Shaping a minibinder against a MobA-like NTP transferase domain

An exposed strand edge poses a double chemical problem: its backbone needs hydrogen-bond partners, while the side chains around it range from oily to charged. This site, on a MobA-like NTP transferase domain-containing protein from Gemmatimonadota, offered such an edge beside a helical surface. All structures and outcomes here came from computer prediction, and none was measured at the bench.

Target sequence: MIAGIVLAGGRSRRMGRPKALLKVGEETFLERAVRTLSLGGCEDVVVVLNAEDPVFTEVAVSAGGRLTSGAGPGTEQIDSLRAGLRALPQEVEAAVVQPVDHPLVRSPTVTALIDAFKRRGAPIVRPVYEGQHGHPVLFSAAVFGELLHGDLPEGARSLVHRYRGEAEDVQVDDRGVLIDVDTPADLDKYLGALE

Starting binder, 80 residues: QDEPRLLLVVLVRRRKDGVTSYQAEPTYRLDGERFEARFRYDADGRLVDATADREGQEDFVRRKARGPLFQLLIRLLARR

Computed backbone of the complex, before any changes:
Amino acid sequence: MIAGIVLAGGRSRRMGRPKALLKVGEETFLERAVRTLSLGGCEDVVVVLNAEDPVFTEVAVSAGGRLTSGAGPGTEQIDSLRAGLRALPQEVEAAVVQPVDHPLVRSPTVTALIDAFKRRGAPIVRPVYEGQHGHPVLFSAAVFGELLHGDLPEGARSLVHRYRGEAEDVQVDDRGVLIDVDTPADLDKYLGALE
Amino acid sequence: QDEPRLLLVVLVRRRKDGVTSYQAEPTYRLDGERFEARFRYDADGRLVDATADREGQEDFVRRKARGPLFQLLIRLLARR
């Protein structure tokens, strides 16, 4: 079983609203990430929302409620990834980790990462487009212990760095693996066509 | 005194044997202590089960599992 984990939270909402709720057409980046991972071959797709995240606050307001958040110190992306990993069943062999700010990633890219993992079983599998590494990243269950408990000063990037000699690079024809979208203007630029 | 305060939600969309289901695992804080709940929903987004790992919170978590917040969260997963 291969699971997907969507990284929906974080501190990168400089444009006054959560990136996860920006839209490509009628679909939020969050919904799109879930669909892309699911269509790409992830049987379980996990999303972690912290009460401190603007995503969660905006969803709560949309539901007509007030939510008192736990106002704790800032939540790091690694904490969300760890919560997602803890939610996975024991039989999960790998997790495909997708940040919401790469909304243009296509499901065949996810399939290519999963197929490469099933073939060789590398500890980390990364997409490459025109010589550059992108997202999502597949992590084998063999490295979940290090993700959960390791000293990771740069989060999951620290682990990708450690495993660079053992990681498998998968060439993909998907520019979306490199494109992070921070604003609606960025999205318009990269889509070329407007809704 | 006060209600349990929501800290974190893990949402899961599961597809097994062609059947889609949804789960929410909220973590709450009450009286300085954390507890976890688990809400399970069928393919139509209807609540199947709601449990908590803290005695006395069963009615609270069942009410929340049916409430507008978790209904909206499950709909975000259910989009096709």
């Amino acid at each position: 079983m291969i699971a997907g984990i969507v990284l929906a939270g974080g501190r990168s909402r400089r444009m006054g609203r959560p990136k996860a709720l920006l839209k490509v057409g009628e679909e939020t980046f969050l919904e799109r990430a879930v669909r892309t991972l699911s269509l790409g071959g992830c049987e379980d797709v996990v999303v972690v929302l912290n009460a401190e995240d603007p995503v969660f606050t905006e969803v709560a307001v949309s539901a007509g409620g007030r939510l008192t958040s736990g106002a704790g110190p800032g939540t790091e992306q690694i904490d969300s990834l760890r919560a997602g990993l803890r939610a996975l069943p024991q039989e999960v062999e790998a997790a495909v980790v997708q940040p919401v700010d790469h909304p243009l990633v296509r499901s065949p890219t996810v399939t290519a990462l999963i197929d490469a993992f099933k073939r060789r079983g590398a500890p980390i599998v990364r997409p490459v487009y025109e010589g550059q590494h992108g997202h999502p990243v597949l992590f084998s269950a063999a490295v979940f212990g290090e993700l959960l408990h390791g000293d990771l000063p740069e989060g999951a990037r620290s682990l990708v760095h450690r495993y660079r000699g053992e990681a498998e690079d998968v060439q993909v024809d998907d520019r979306g693996v490199l494109i992070d979208v921070d604003t609606p203007a960025d999205l318009d630029k990269y889509l070329g066509a407007l809704e | 005194q006060d209600e349990p305060r929501l800290l974190l939600v893990v949402l899961v969309r599961r597809r097994k044997d062609g059947v889609t289901s949804y789960q929410a695992e909220p973590t709450y804080r009450l009286d300085g202590e954390r507890f976890e709940a688990r809400f399970r929903y069928d393919a139509d987004g209807r609540l199947v089960d709601a449990t908590a790992d803290r005695e006395g919170q069963e009615d609270f978590v069942r009410r929340k599992a049916r409430g507008p917040l978790f209904q909206l969260l499950i709909r975000l997963l259910a989009r096709r």

At the start, the binder's first strand paired with the target's backbone at Glu43, Val45, Val47, Leu49 and Ala51. Its second helix lay against the target's helical surface, including Glu31, Phe56, Val59 and Ala63. Each round tested substitutions in the current lead and was judged against it.

Round 1, L77W+R79H, gave a large predicted loss. On the binder's second helix, Trp77 pressed against target Val34 and Val47, which leucine had only grazed. In the following loop, His79 gave up arginine's salt bridge to target Glu31 and its hydrogen bond to the Glu26 backbone. Either an oversized ring or the missing polar contacts could have been responsible.

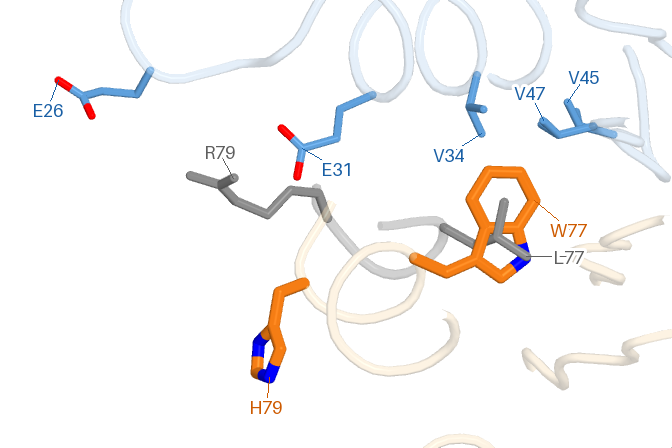
L77W+R79H near target Glu26, Glu31, Val34 and Val47, with old side chains gray, new ones orange and target residues blue. Each close-up shows one of several predicted models, with close polar atoms joined by dashes; only those that persist from model to model count as bonds in the text.

Round 2, V61A+Q71R, left predicted binding essentially unchanged. Neither position, on the binder's first and second helices respectively, held a lasting contact with the target before or after, which probably explained the indifference. The starting design remained the current lead.

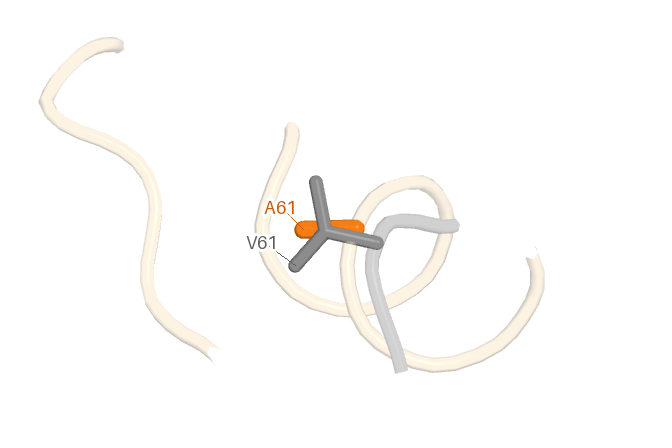
V61A, with no target residue close enough to be drawn.

In round 3, V12I+R80N produced a predicted gain. Ile12, on the binder's pairing strand, kept valine's contact with target Val46 but not that with Asp44. At the binder's C-terminus, Asn80 settled against target Val34 and Arg35, whereas arginine had merely brushed Arg35. Isoleucine preserves the branching that suits strands, and removing a positive charge beside Arg35 may have eased repulsion. The credit could not be divided, and both were carried forward.

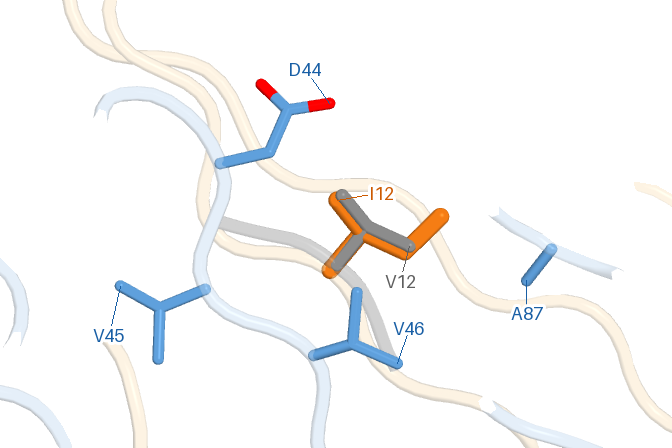
V12I beside target Asp44, Val45, Val46 and Ala87.

With R14Y+R79N, round 4 was expected to yield a much weaker binder. Tyr14, on the pairing strand, still touched target Asp44 but could not form arginine's salt bridge, and Asn79 lost hold of target Glu31. The backbone hydrogen bond from binder Arg15 to target Glu43 also disappeared. New contacts elsewhere evidently did not compensate, and the pair was dropped.

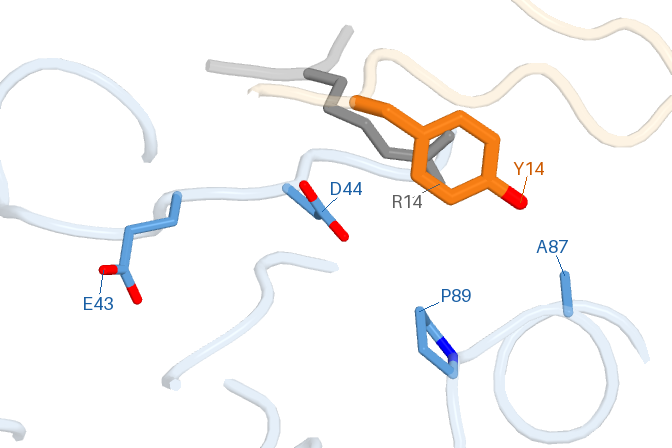
R14Y among target Glu43, Asp44, Ala87 and Pro89.

Round 5 tried L8M+L69F, and the prediction hardly moved. Met8, on the pairing strand, extended leucine's contact with target Asn50 to Val48 and Ala83. On the second helix, Phe69 met the same target residues as leucine: Phe56, Val59 and Ala60. The salt bridge from binder Arg79 to target Glu31 lapsed, so that bond may have been dispensable, or its loss offset. Neither substitution was kept.

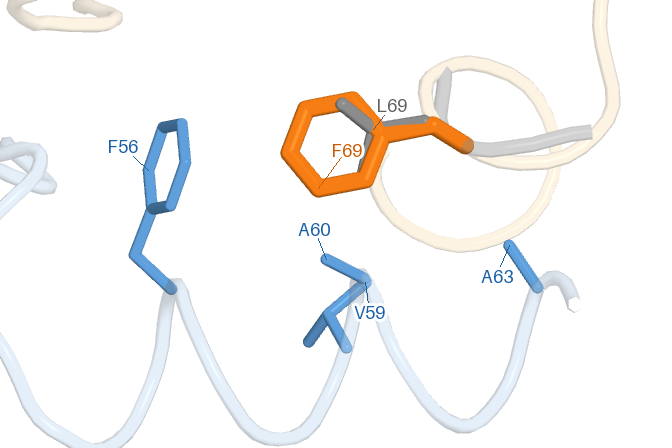
L69F facing target Phe56, Val59, Ala60 and Ala63.

A large predicted loss followed V9F+P68A in round 6. Binder Phe9 retained the backbone hydrogen bond to target Leu49 and added side-chain contact with Leu49 and Phe56. Ala68, on the second helix, touched target Ala63 as proline had, although binder Leu72 slipped off that residue. The contacts did not readily explain so large a drop. The ring might have crowded the interface, or removing proline might have altered the helix.

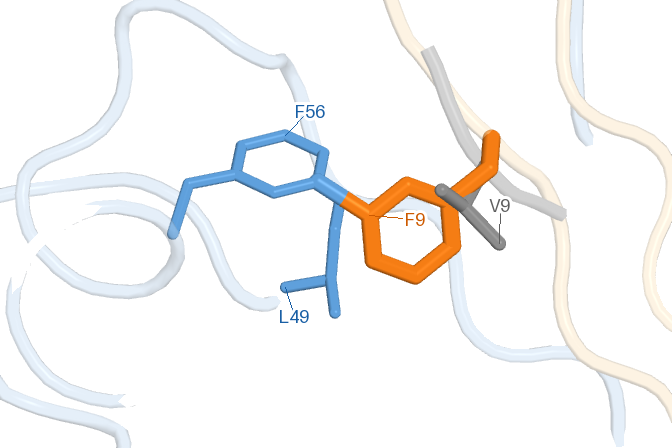
V9F next to target Leu49 and Phe56.

Round 7 made R14I alone, and the result was expected to be a far weaker binder. Binder Ile14 still lay against target Asp44, but the salt bridge was gone. Both tyrosine and isoleucine had now preserved contact without supplying charge, which suggested that this acidic end of the target strand needed a positive partner. Arg14 stayed.

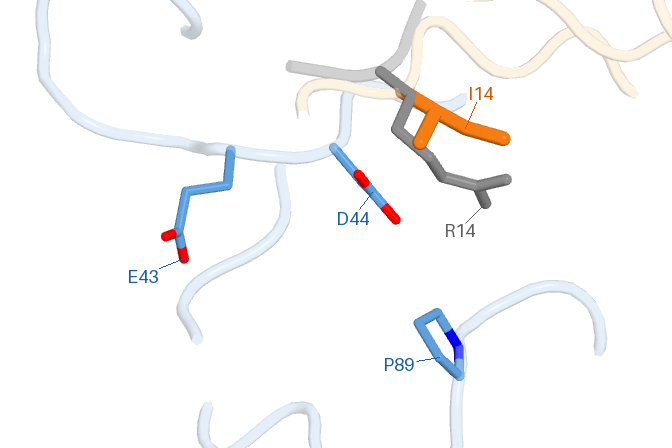
R14I near target Glu43, Asp44 and Pro89.

L72F, in round 8, made no appreciable predicted difference. On the binder's second helix, phenylalanine covered target Val59, Ser62 and Ala63 just as leucine had, while binder Pro68 lost touch with Ala63. This patch seemed to accept either hydrophobic shape without rewarding the larger, and Leu72 was retained.

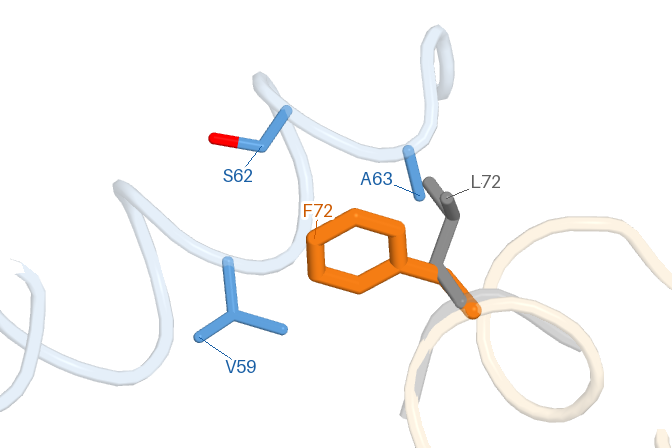
L72F against target Val59, Ser62 and Ala63.

Round 9 combined R5E+L77F and brought a steep predicted loss. Early in the pairing strand, Arg5 had only skimmed target Thr68 and Ala71, and glutamate made no lasting contact. Binder Phe77, like tryptophan earlier, pushed up against target Val34 and Val47. Two poor results with rings at position 77 pointed to limited room, though each came with a second substitution, and the charge reversal could have mattered here.

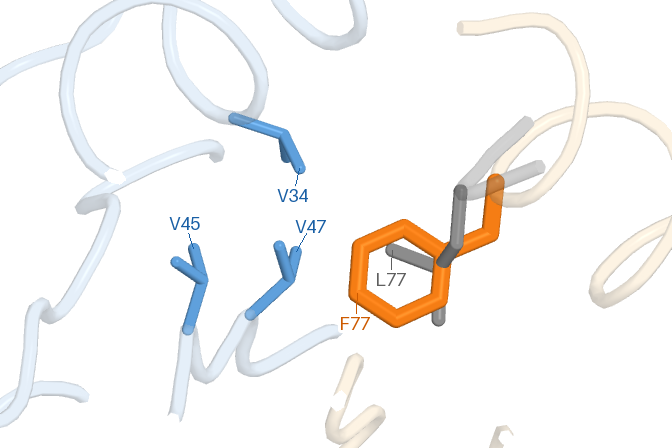
L77F beside target Val34, Val45 and Val47.

Round 10 introduced K16R, which was expected to make a stronger binder. At the far end of the pairing strand, lysine had made no persistent contact, whereas Arg16 rested against target Met1 and formed a salt bridge with Asp44. Since the charge was unchanged, arginine's reach and broad hydrogen-bonding head probably made the difference. The gain came even as binder Arg79 lost its salt bridge to Glu31 and binder Asn80 left Arg35. Arg16 joined the current lead.

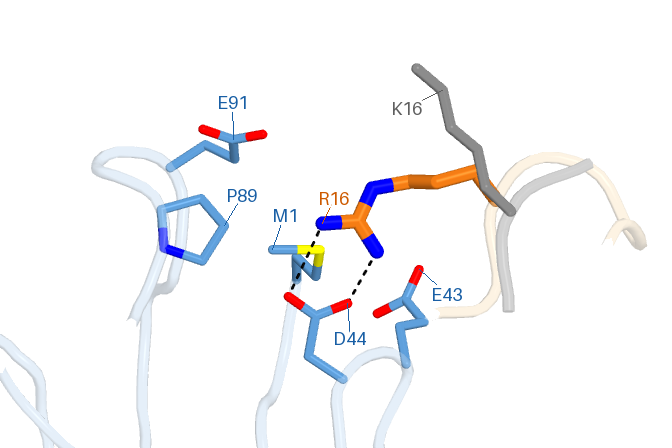
K16R near target Met1, Glu43, Asp44 and Pro89.

For L8M+L77I in round 11, the outcome was a predicted gain. Binder Met8 added target Ala83 to leucine's contacts with Val48 and Asn50. Binder Ile77 turned a glancing approach to target Val34 into firm contact, without bearing on Val47 as the rings had. Because L8M had brought no net benefit in round 5, the compact isoleucine was the likelier contributor, though it was not tested alone. Both were carried forward.

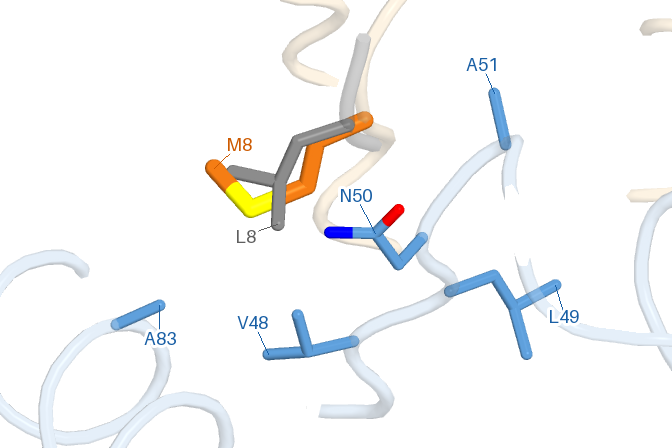
L8M among target Val48, Leu49, Asn50 and Ala83.

Round 12, R16N, came out as a predicted loss. The short, neutral asparagine held neither target Met1 nor Asp44, and binder Leu76 also lost contact with target Val59. Taken with the lysine result, this suggested that position 16 benefited from arginine's particular combination of length, shape and charge. Arg16 remained.

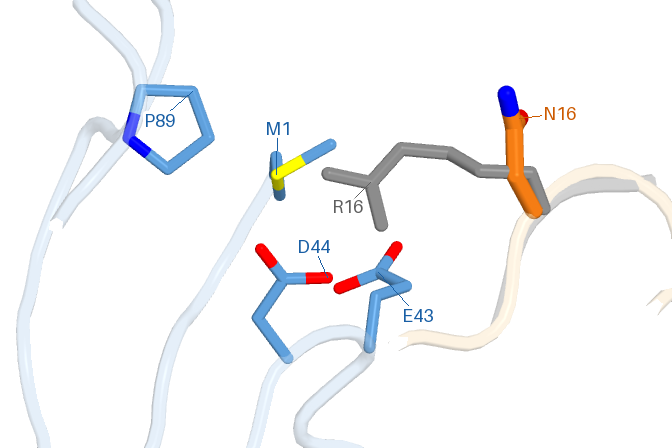
R16N near target Met1, Glu43, Asp44 and Pro89.

In round 13, L11A+L76R was expected to weaken binding sharply. Binder Ala11 kept the backbone hydrogen bond to target Val47 but had much less side chain to bury. On the second helix, Arg76 gained a salt bridge to target Glu31 while surrendering leucine's contacts with Leu30 and Val59, and binder Leu73 also came off Val59. A new ion pair apparently could not repay the lost hydrophobic packing, although the two substitutions were not separated. Both leucines stayed.

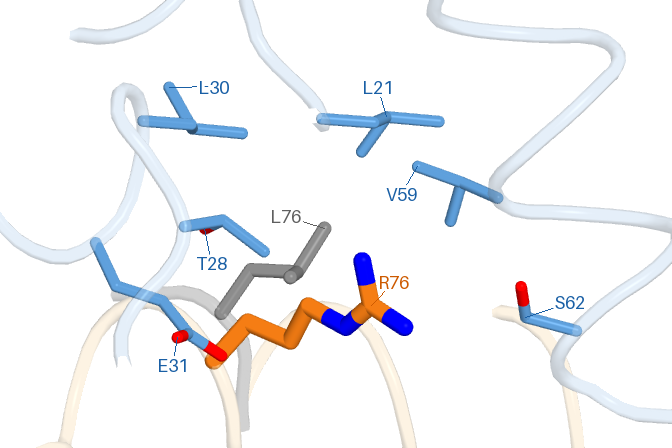
L76R near target Leu30, Glu31, Val59 and Ser62.

Predicted binding held about level with D2E+E25L in round 14. Binder position 2, in the N-terminal loop, stayed clear of the target, and position 25, on the second strand, only grazed target Ala87 with either side chain. Binder Ile12 lost its contacts with target Asp44 and Val46 at no evident cost. The current lead was unchanged.

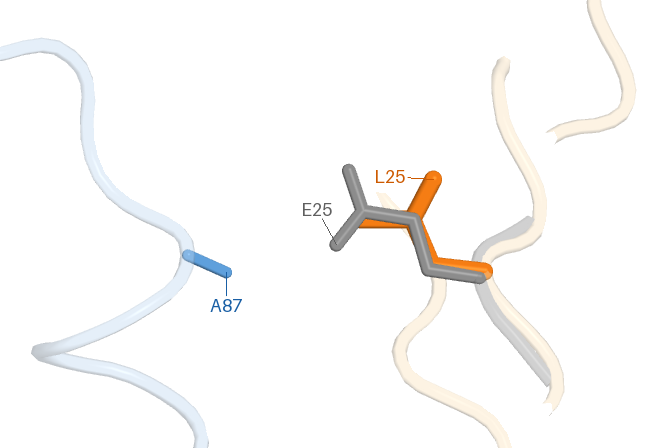
E25L near target Ala87.

Round 15 paired V10Y+L69I and gave a predicted loss. On the pairing strand, Tyr10 lay against target Val48, Ala83 and Ala87, which valine had scarcely reached, but binder Met8 lost Val48 and Ala83, as though the two competed for one surface. Binder Ile69 kept target Ala60 and exchanged Val59 for Phe56. New contacts from binder Arg13 and Arg15 to target Ser38 did not rescue the design, and blame could not be assigned to either substitution alone.

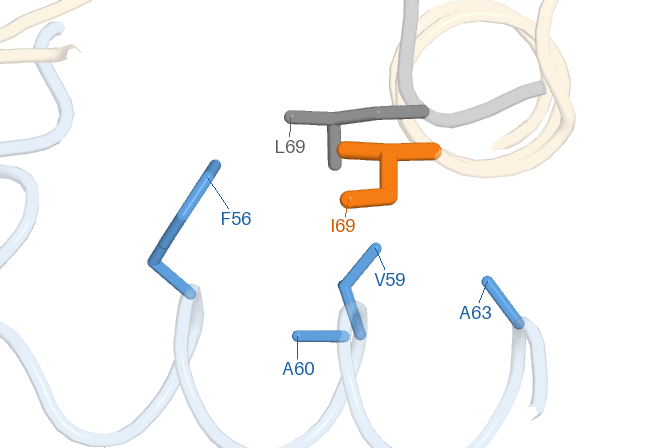
L69I facing target Phe56, Val59, Ala60 and Ala63.

M8T, in round 16, was neutral in the prediction. Binder Thr8 kept target Asn50 but relinquished methionine's contacts with Val48 and Ala83. Those contacts therefore seemed to contribute little, strengthening the inference that Ile77 drove the gain in round 11. Met8 was left in place.

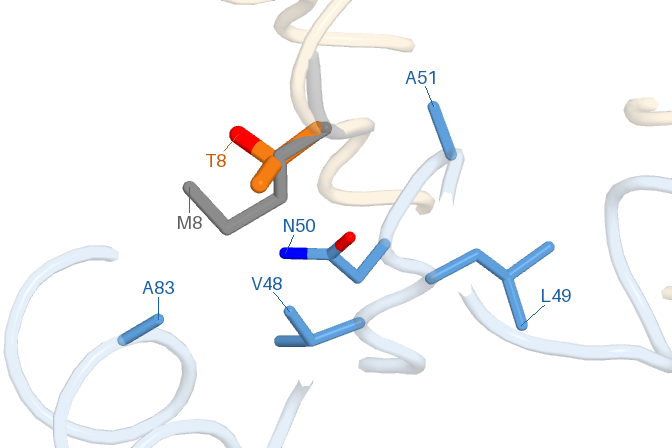
M8T among target Val48, Leu49, Asn50 and Ala83.

The best design overall was the lead from round 11, carrying L8M+V12I+K16R+L77I+R80N. It was expected to be a much stronger binder than the starting design, and its interface was modelled with confidence.

Final binder sequence: QDEPRLLMVVLIRRRRDGVTSYQAEPTYRLDGERFEARFRYDADGRLVDATADREGQEDFVRRKARGPLFQLLIRLIARN

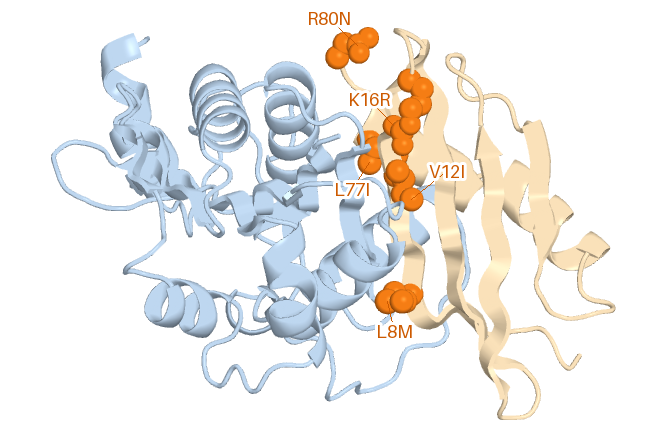
The whole final complex, with the target pale blue, the binder pale orange and the side chains that differ from the start as orange spheres.

For this target, the predictions favored a strand whose backbone at binder positions 7, 9, 11, 13 and 15 paired with the target's exposed edge, ending in positive charge directed at target Asp44. Arginines at binder positions 14 and 16 had the clearest support, since replacing either alone with a neutral residue gave a predicted loss. Alongside, they favored aliphatic side chains at binder positions 69, 72, 73, 76 and 77 covering target Leu30, Val34, Val59, Ala60 and Ala63, with isoleucine at 77 and phenylalanine tolerated at 69 and 72. Binder position 8 was permissive. Binder Arg79 was worth keeping near target Glu31, although its salt bridge came and went. On the weaker evidence of paired substitutions, the changes to avoid in the binder were aromatic rings at 9, 10 and 77, a truncated side chain at 11, and a charge in place of Leu76.